Q: How does a binder grip a site that mixes greasy side chains, charged groups and exposed strand backbone? The target is a nucleotidyltransferase family protein from Oligoflexus, possibly just one domain, and the binder is a nanobody.

Target: MAIKISFDAQQLQEFCEEQKVKRLALFGSVLRDDFSPNSDIDVLVEFEEGQTPSLLWWPDMLERLSKIFGGRKVDLVTLKSLNPRLKPIVLAEAVNQYVQKR

Starting binder: EVQLVESGGGLVQAGGFLRLSCELRGSISDIDGVAWFRQAPGKEREFVAGMNFWTIYAEFVKGRFTISRDNAKSTVYLQMSSLKPEDTAIYFCARREGPFSLKFPDAYDYWGRGTQVTVSS

In silico complex, binder last:
């Protein structure tokens, strides 16, 4: 049911608004019993159309997400990187943490 | 054209170690994602380790493997230790444009041919 980590939801909301994120969800080990203190966080993200971050933004973006998730390393997975076969599987597992009202 | 050439595989006893190398030929940015995947017979290709800004490992690695990169040599390494028979597989290196989605094989646009690692009990 629940994710196995806590974080500051306000900081996540501010991040998503600034980065034009349409949806942000968690999946992978953070939802399972094999989640550990050294586990990274798998983050599924969907950006607003045409708002994919430039290369200049990615180190800052990943570092900010890491701080939000307690200093853990983050693997950011874009929705566009999933093939049609995997997309419904990942979406069914993922637990939304932010969804833009639009 | 981007090419990836793996080397360093072989037969090793359980508890042993190997160092895999992946030479990246072509135009590769420092921020591009690089990763090692493995595939055992009858199984799907699975993520082992990747790097961009950070190093990221599959949960089964449990500290036994280290990914690293030598930009001067355009080479990515996988240092494997405490090897187990279940680590037996073909190991592939892969590269993708940009730093995201490191764990998903479909995100990678270039793949090496793989190098066999066999761990005997």
């Amino acid at each position: 049911m629940a994710i196995k980590i806590s974080f500051d939801a306000q900081q996540l909301q501010e991040f998503c608004e600034e980065q034009k994120v349409k949806r942000l969800a968690l999946f992978g080990s953070v939802l399972r019993d094999d989640f550990s203190p050294n586990s990274d966080i798998d983050v599924l993200v969907e950006f607003e159309e045409g708002q994919t971050p430039s290369l200049l933004w990615w180190p800052d973006m990943l570092e900010r997400l890491s701080k939000i998730f307690g200093g853990r390393k983050v693997d950011l997975v874009t929705l566009k990187s999933l093939n049609p076969r995997l997309k419904p599987i990942v979406l069914a597992e993922a637990v939304n943490q932010y969804v833009q009202k639009r | 054209e981007v090419q990836l050439v793996e080397s360093g595989g072989g037969l090793v006893q359980a508890g042993g170690f190997l160092r895999l190398s992946c030479e990246l030929r072509g135009s590769i940015s420092d921020i591009d994602g690089v990763a090692w995947f493995r595939q055992a017979p009858g199984k799907e290709r699975e993520f082992v380790a990747g790097m961009n800004f950070w190093t990221i490992y599959a949960e089964f690695v449990k500290g036994r493997f280290t990914i690293s990169r030598d930009n001067a040599k355009s080479t990515v390494y996988l240092q494997m230790s405490s090897l187990k028979p279940e680590d037996t597989a073909i190991y592939f290196c892969a590269r993708r444009e940009g730093p995201f989605s490191l764990k998903f094989p479909d995100a990678y646009d270039y793949w090496g041919r793989g190098t066999q690692v066999t761990v005997s009990s």

A: It must cover the greasy parts while giving buried polar groups partners. All structures and outcomes here are computed, not measured. Numbering is sequential along each chain, without an antibody scheme. Mutations are in the binder, and each mutant is compared with its parent, the best design so far.

Q: In CDR3, binder F104 nestles against target F27, V77, L82 and L86. Does F to P at position 104 make it bind better?

A: No, predicted binding is worse, with no reliable pose. Proline probably cannot fill that hydrophobic patch.

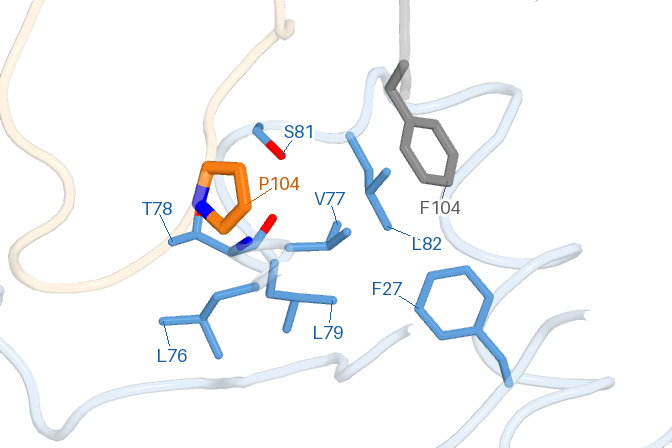
F to P at 104, overlaid on the parent's pose, with the old side chain gray, the new orange, and target residues including F27, V77 and L82 blue. Each close-up shows one of several predicted models, with close polar atoms joined by dashes; only those that persist from model to model count as bonds in the text.

Q: Binder S101 pairs backbones with target L76, touches V77, and hydrogen-bonds to T78 and S81. Does S to T at position 101 help or hurt?

A: It hurts in the prediction, leaving the placement uncertain. The hydroxyl survives, so the extra methyl may crowd the target's strand.

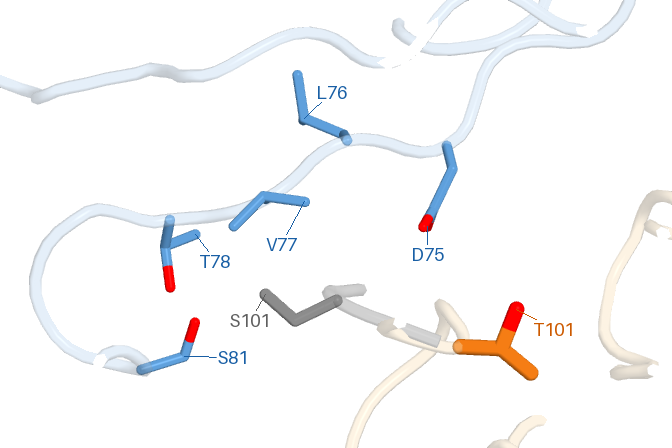
S to T at 101, overlaid near target L76, V77 and T78.

Q: Take N to D at position 52, F to Y at 100 and D to G at 106. The old residues respectively graze target L62, contact W58, L62 and L76, and hydrogen-bond to N83. Does affinity go up or down?

A: Down, as modelled, without a dependable pose. Glycine cannot keep that side-chain bond, but any of the three could be responsible.

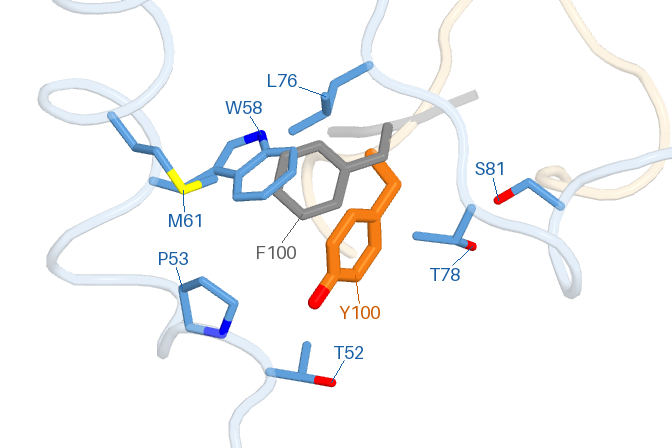
F to Y at 100, near target W58 and L76.

Q: In CDR2, binder I56 touches target D40. Does I to L at position 56 improve the fit?

A: Yes, predicted binding improves, and this becomes the parent. Leucine contacts target D40, K73 and D75. Branching farther from the backbone probably lets it reach their carbon portions.

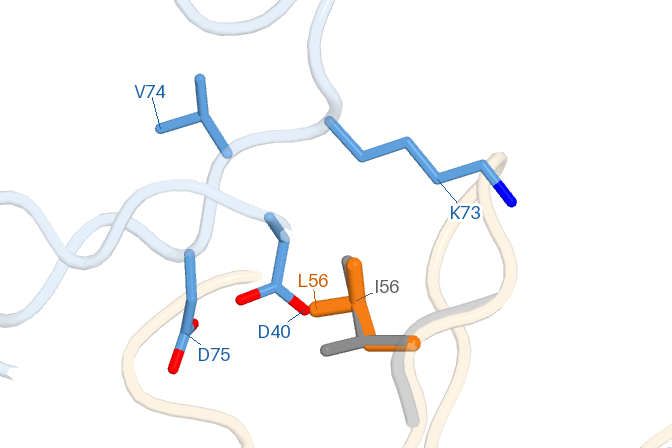
I to L at 56, near target D40, K73 and D75.

Q: Which way does binding move with I to M at position 31, S to V at 101 and D to N at 106? In this parent, those residues brush target L55, touch V77 and brush N83, respectively.

A: Sharply downward in the prediction, with no trustworthy pose. Valine may crowd the strand like threonine, though its effect is not isolated.

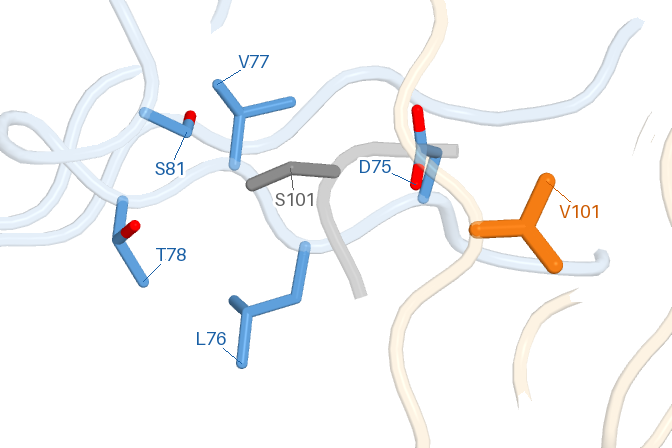
S to V at 101, overlaid near target L76 and V77.

Q: Binder L56 contacts target D40, K73 and D75, binder F104 fills the hydrophobic patch, and binder A107 has no steady partner. Do L to I at position 56, F to Y at 104 and A to D at 107 strengthen binding?

A: No, computed binding weakens and the pose is unresolved. The mutant undoes the leucine gain and adds polar groups near greasy surface, and either could contribute.

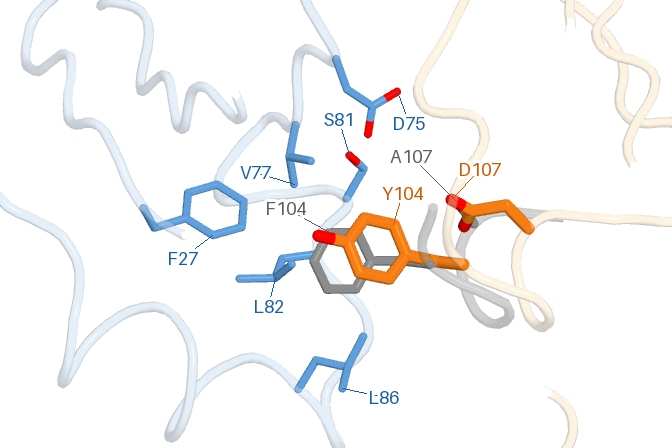
F to Y at 104 and A to D at 107, near target F27, S81 and L82.

Q: Binder S101 touches target V77, binder L102 bonds through its backbone to target D75, and binder F104 occupies its patch. Do S to D at position 101, L to A at 102 and F to L at 104 help or hurt?

A: They hurt badly in the model, which finds no convincing pose. A charge near target D75 and reduced hydrophobic bulk are both plausible causes.

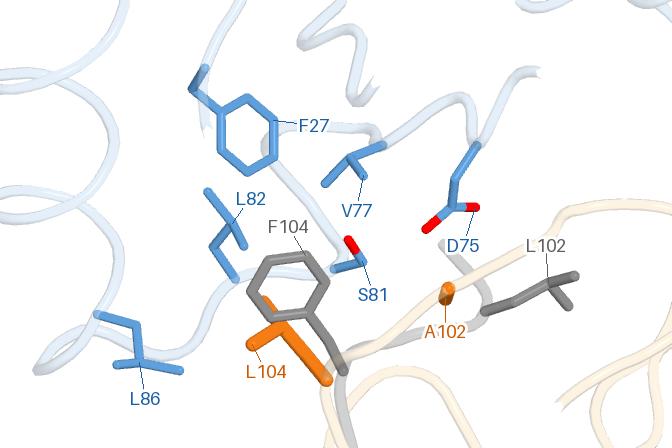
F to L at 104 and L to A at 102, overlaid near target F27, D75 and V77.

Q: Binder F53 rests on target P59 and L62. Does F to Y at position 53 push affinity up or down?

A: Neither, the prediction suggests, so the parent stays. Tyrosine keeps target P59 and hydrogen-bonds to E63, but binder T55 loses a hydrogen bond to target K73. The changes may cancel.

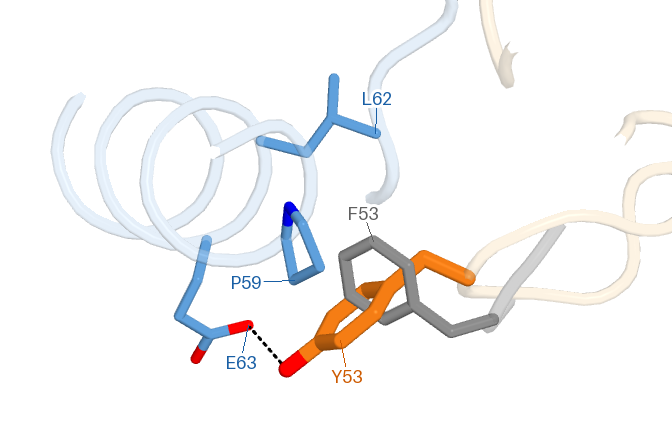
F to Y at 53, near target P59, L62 and E63.

Q: Does L to R at position 56, the residue against target D40, K73 and D75, improve complementarity?

A: No, predicted binding worsens greatly, and no firm pose emerges. Despite two nearby acids, arginine may be too long or be repelled by target K73.

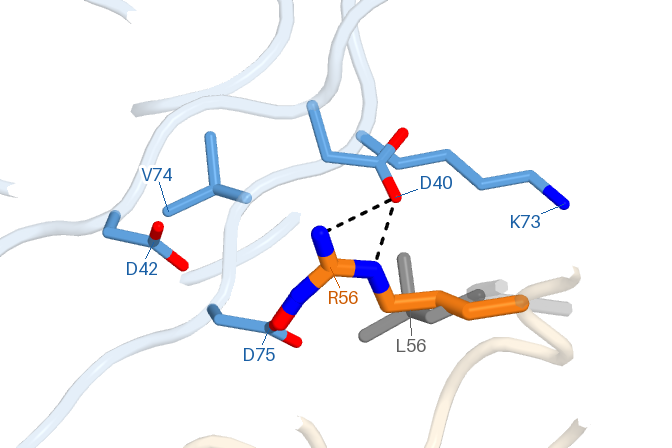
L to R at 56, near target D40, K73 and D75.

Q: Where does binding go with S to I at position 101, beside target V77, and F to L at 104, in the hydrophobic patch?

A: Steeply downward, as computed, with the docking uncertain. Isoleucine may overfill one space while leucine underfills the other.

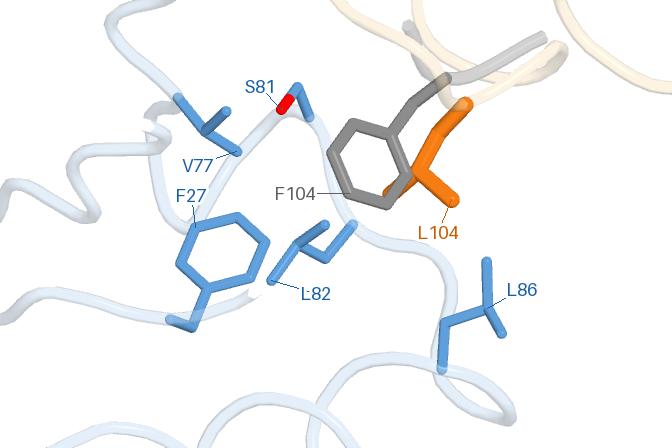
F to L at 104, overlaid near target F27, V77 and L86.

Q: Binder S101 touches target V77, and binder K103 forms salt bridges with target D40 and D42. Do S to L at position 101 and K to R at 103 give tighter binding?

A: No, it is predicted to be far weaker, with no settled pose. The charge is preserved, so bulk or shape at either position is the likelier problem.

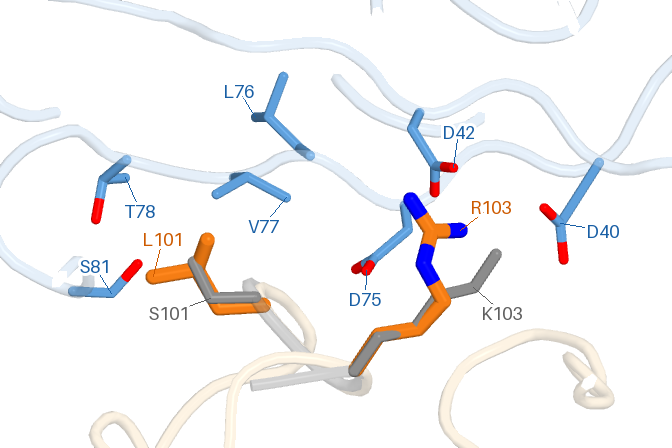
S to L at 101 and K to R at 103, overlaid near target D40, D42 and V77.

Q: Do W to Q at position 54, L to R at 56 and F to P at 100 help or hurt? The tryptophan covers target L62, S66, K73 and V74, the leucine meets D40, K73 and D75, and the phenylalanine touches L55 and W58.

A: They hurt greatly in the prediction, and no credible pose remains. This arginine is very unfavorable even alone, so the other mutations cannot be judged.

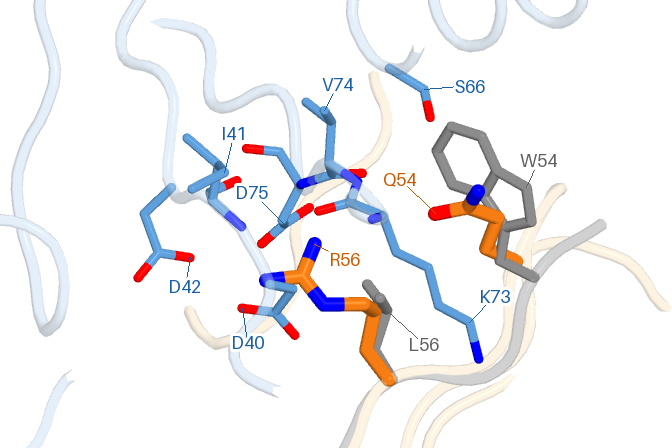
L to R at 56 and W to Q at 54, overlaid near target D40, S66 and K73.

Q: Binder F100 touches target L55 and W58, while binder A107 has no steady contact. Do F to E at position 100 and A to L at 107 raise or lower affinity?

A: Predicted affinity rises greatly, making this the parent. Glutamate contacts target V77 and hydrogen-bonds to S81 and to both the side chain and backbone of T78. Leucine touches target S81. Satisfying those polar groups probably helps, though neither mutation is isolated.

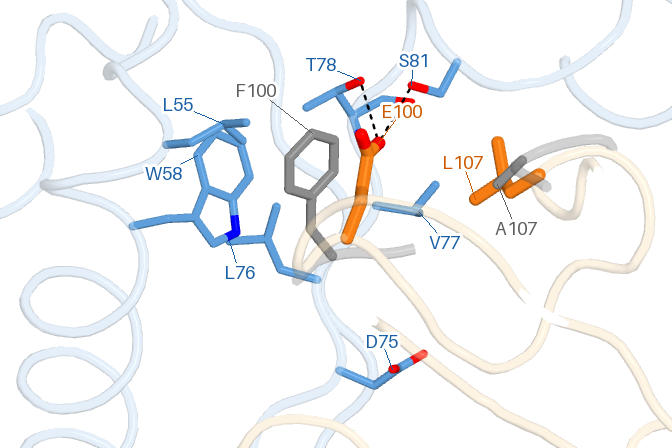
F to E at 100 and A to L at 107, near target V77, T78 and S81.

Q: Binder T55 bonds through its backbone to target K73. Does T to Y at position 55 improve the fit?

A: No, modelled binding is about unchanged, and the parent stays. The bond persists, presumably because it needs no particular side chain.

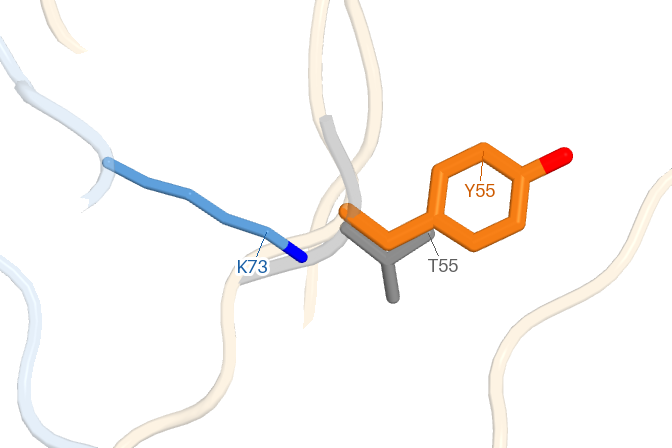
T to Y at 55, near target K73.

Q: Binder Y57 grazes target D40, and binder S101 now hydrogen-bonds to target D75 as well as meeting L76 and V77. Which direction follows Y to K at position 57 and S to K at 101?

A: Far downward in the prediction, with no secure pose. Limited room at 101 would fit all its substitutions, though position 57 may contribute.

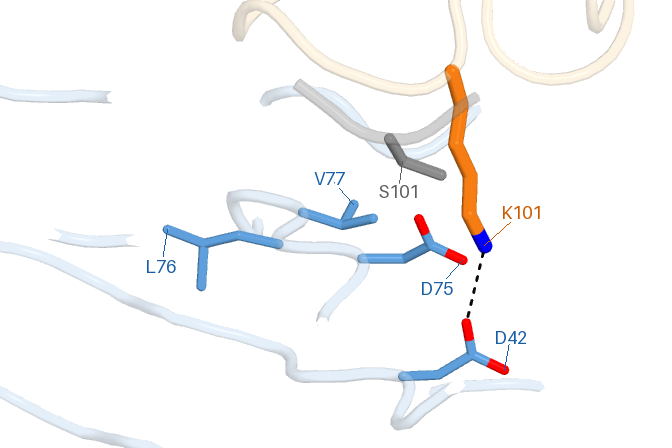
S to K at 101, near target D75, L76 and V77.

Q: Binder E59 hydrogen-bonds to target S29 and S39, and binder E100 to target T78 and S81. Do E to V at position 59 and E to T at 100 make binding better?

A: No, computed binding is much worse. Valine only skims target D34, threonine rests against W58, and binder D106 gains contact with target L86. Losing both sets of hydrogen bonds probably outweighs these contacts.

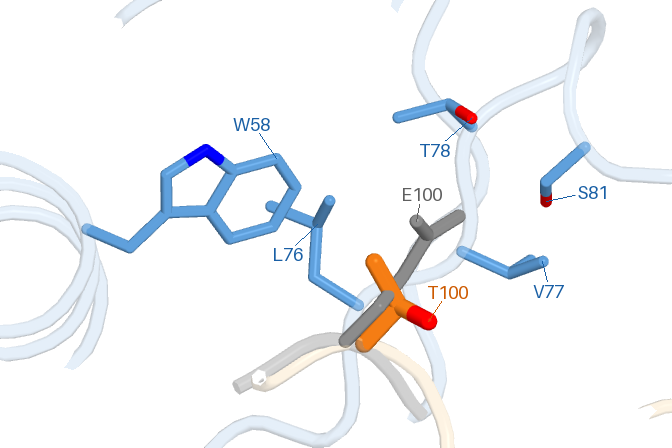
E to T at 100, near target W58, T78 and S81.

Q: Do G to A at position 33, R to Q at 96 and E to R at 97 help or hurt? None of the old residues steadily touches the target.

A: They are predicted to help, and are kept. The new residues make no steady contact either, so contacts do not explain the gain.

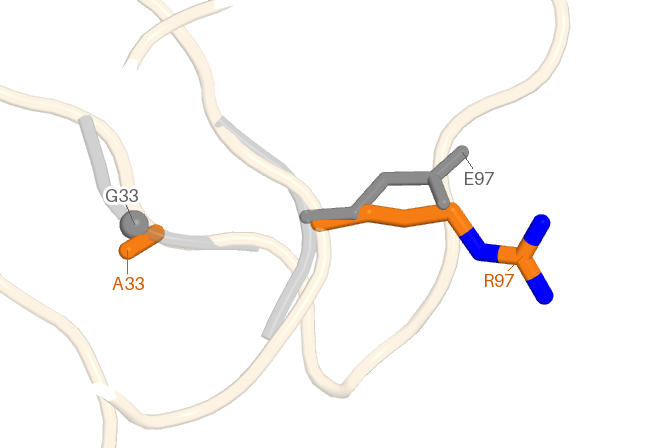
E to R at 97 and G to A at 33, with no target residue close enough to draw.

Q: Which design is best overall?

A: That last mutant, which has a confidently modelled interface and far better predicted binding than the start. It carries A33, L56, Q96, R97, E100 and L107.

Final binder: EVQLVESGGGLVQAGGFLRLSCELRGSISDIDAVAWFRQAPGKEREFVAGMNFWTLYAEFVKGRFTISRDNAKSTVYLQMSSLKPEDTAIYFCARQRGPESLKFPDLYDYWGRGTQVTVSS

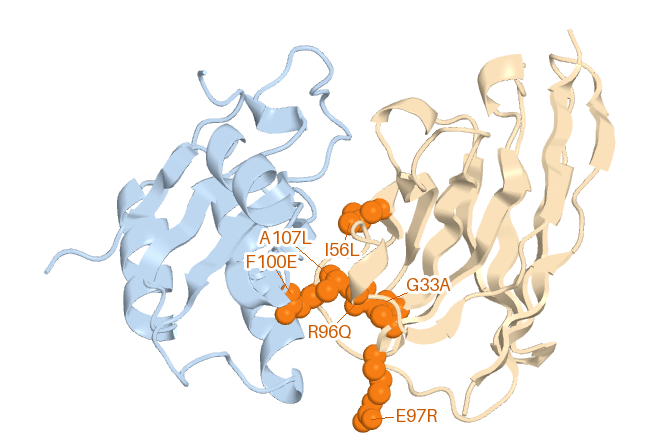
The final complex, with the target pale blue, the binder pale orange and mutated side chains as orange spheres.

Q: What does this target want from a binder?

A: The predictions favor a CDR3 lying along the target's strand, with small S101 pairing with target L76, K103 bridging target D40 and D42, and F104 filling the patch around target F27. They favor hydrogen-bond acceptors at binder 59 and 100, facing target S29 and S39, and T78 and S81, although those glutamates are never changed alone. In CDR2, leucine suits position 56, W54 covers target L62 and V74, and positions 53 and 55 tolerate tyrosine.

They disfavor threonine at 101, proline at 104 and arginine at 56. With less certainty, because the mutations come in groups, they also argue against any larger residue at 101 and against leucine or tyrosine at 104.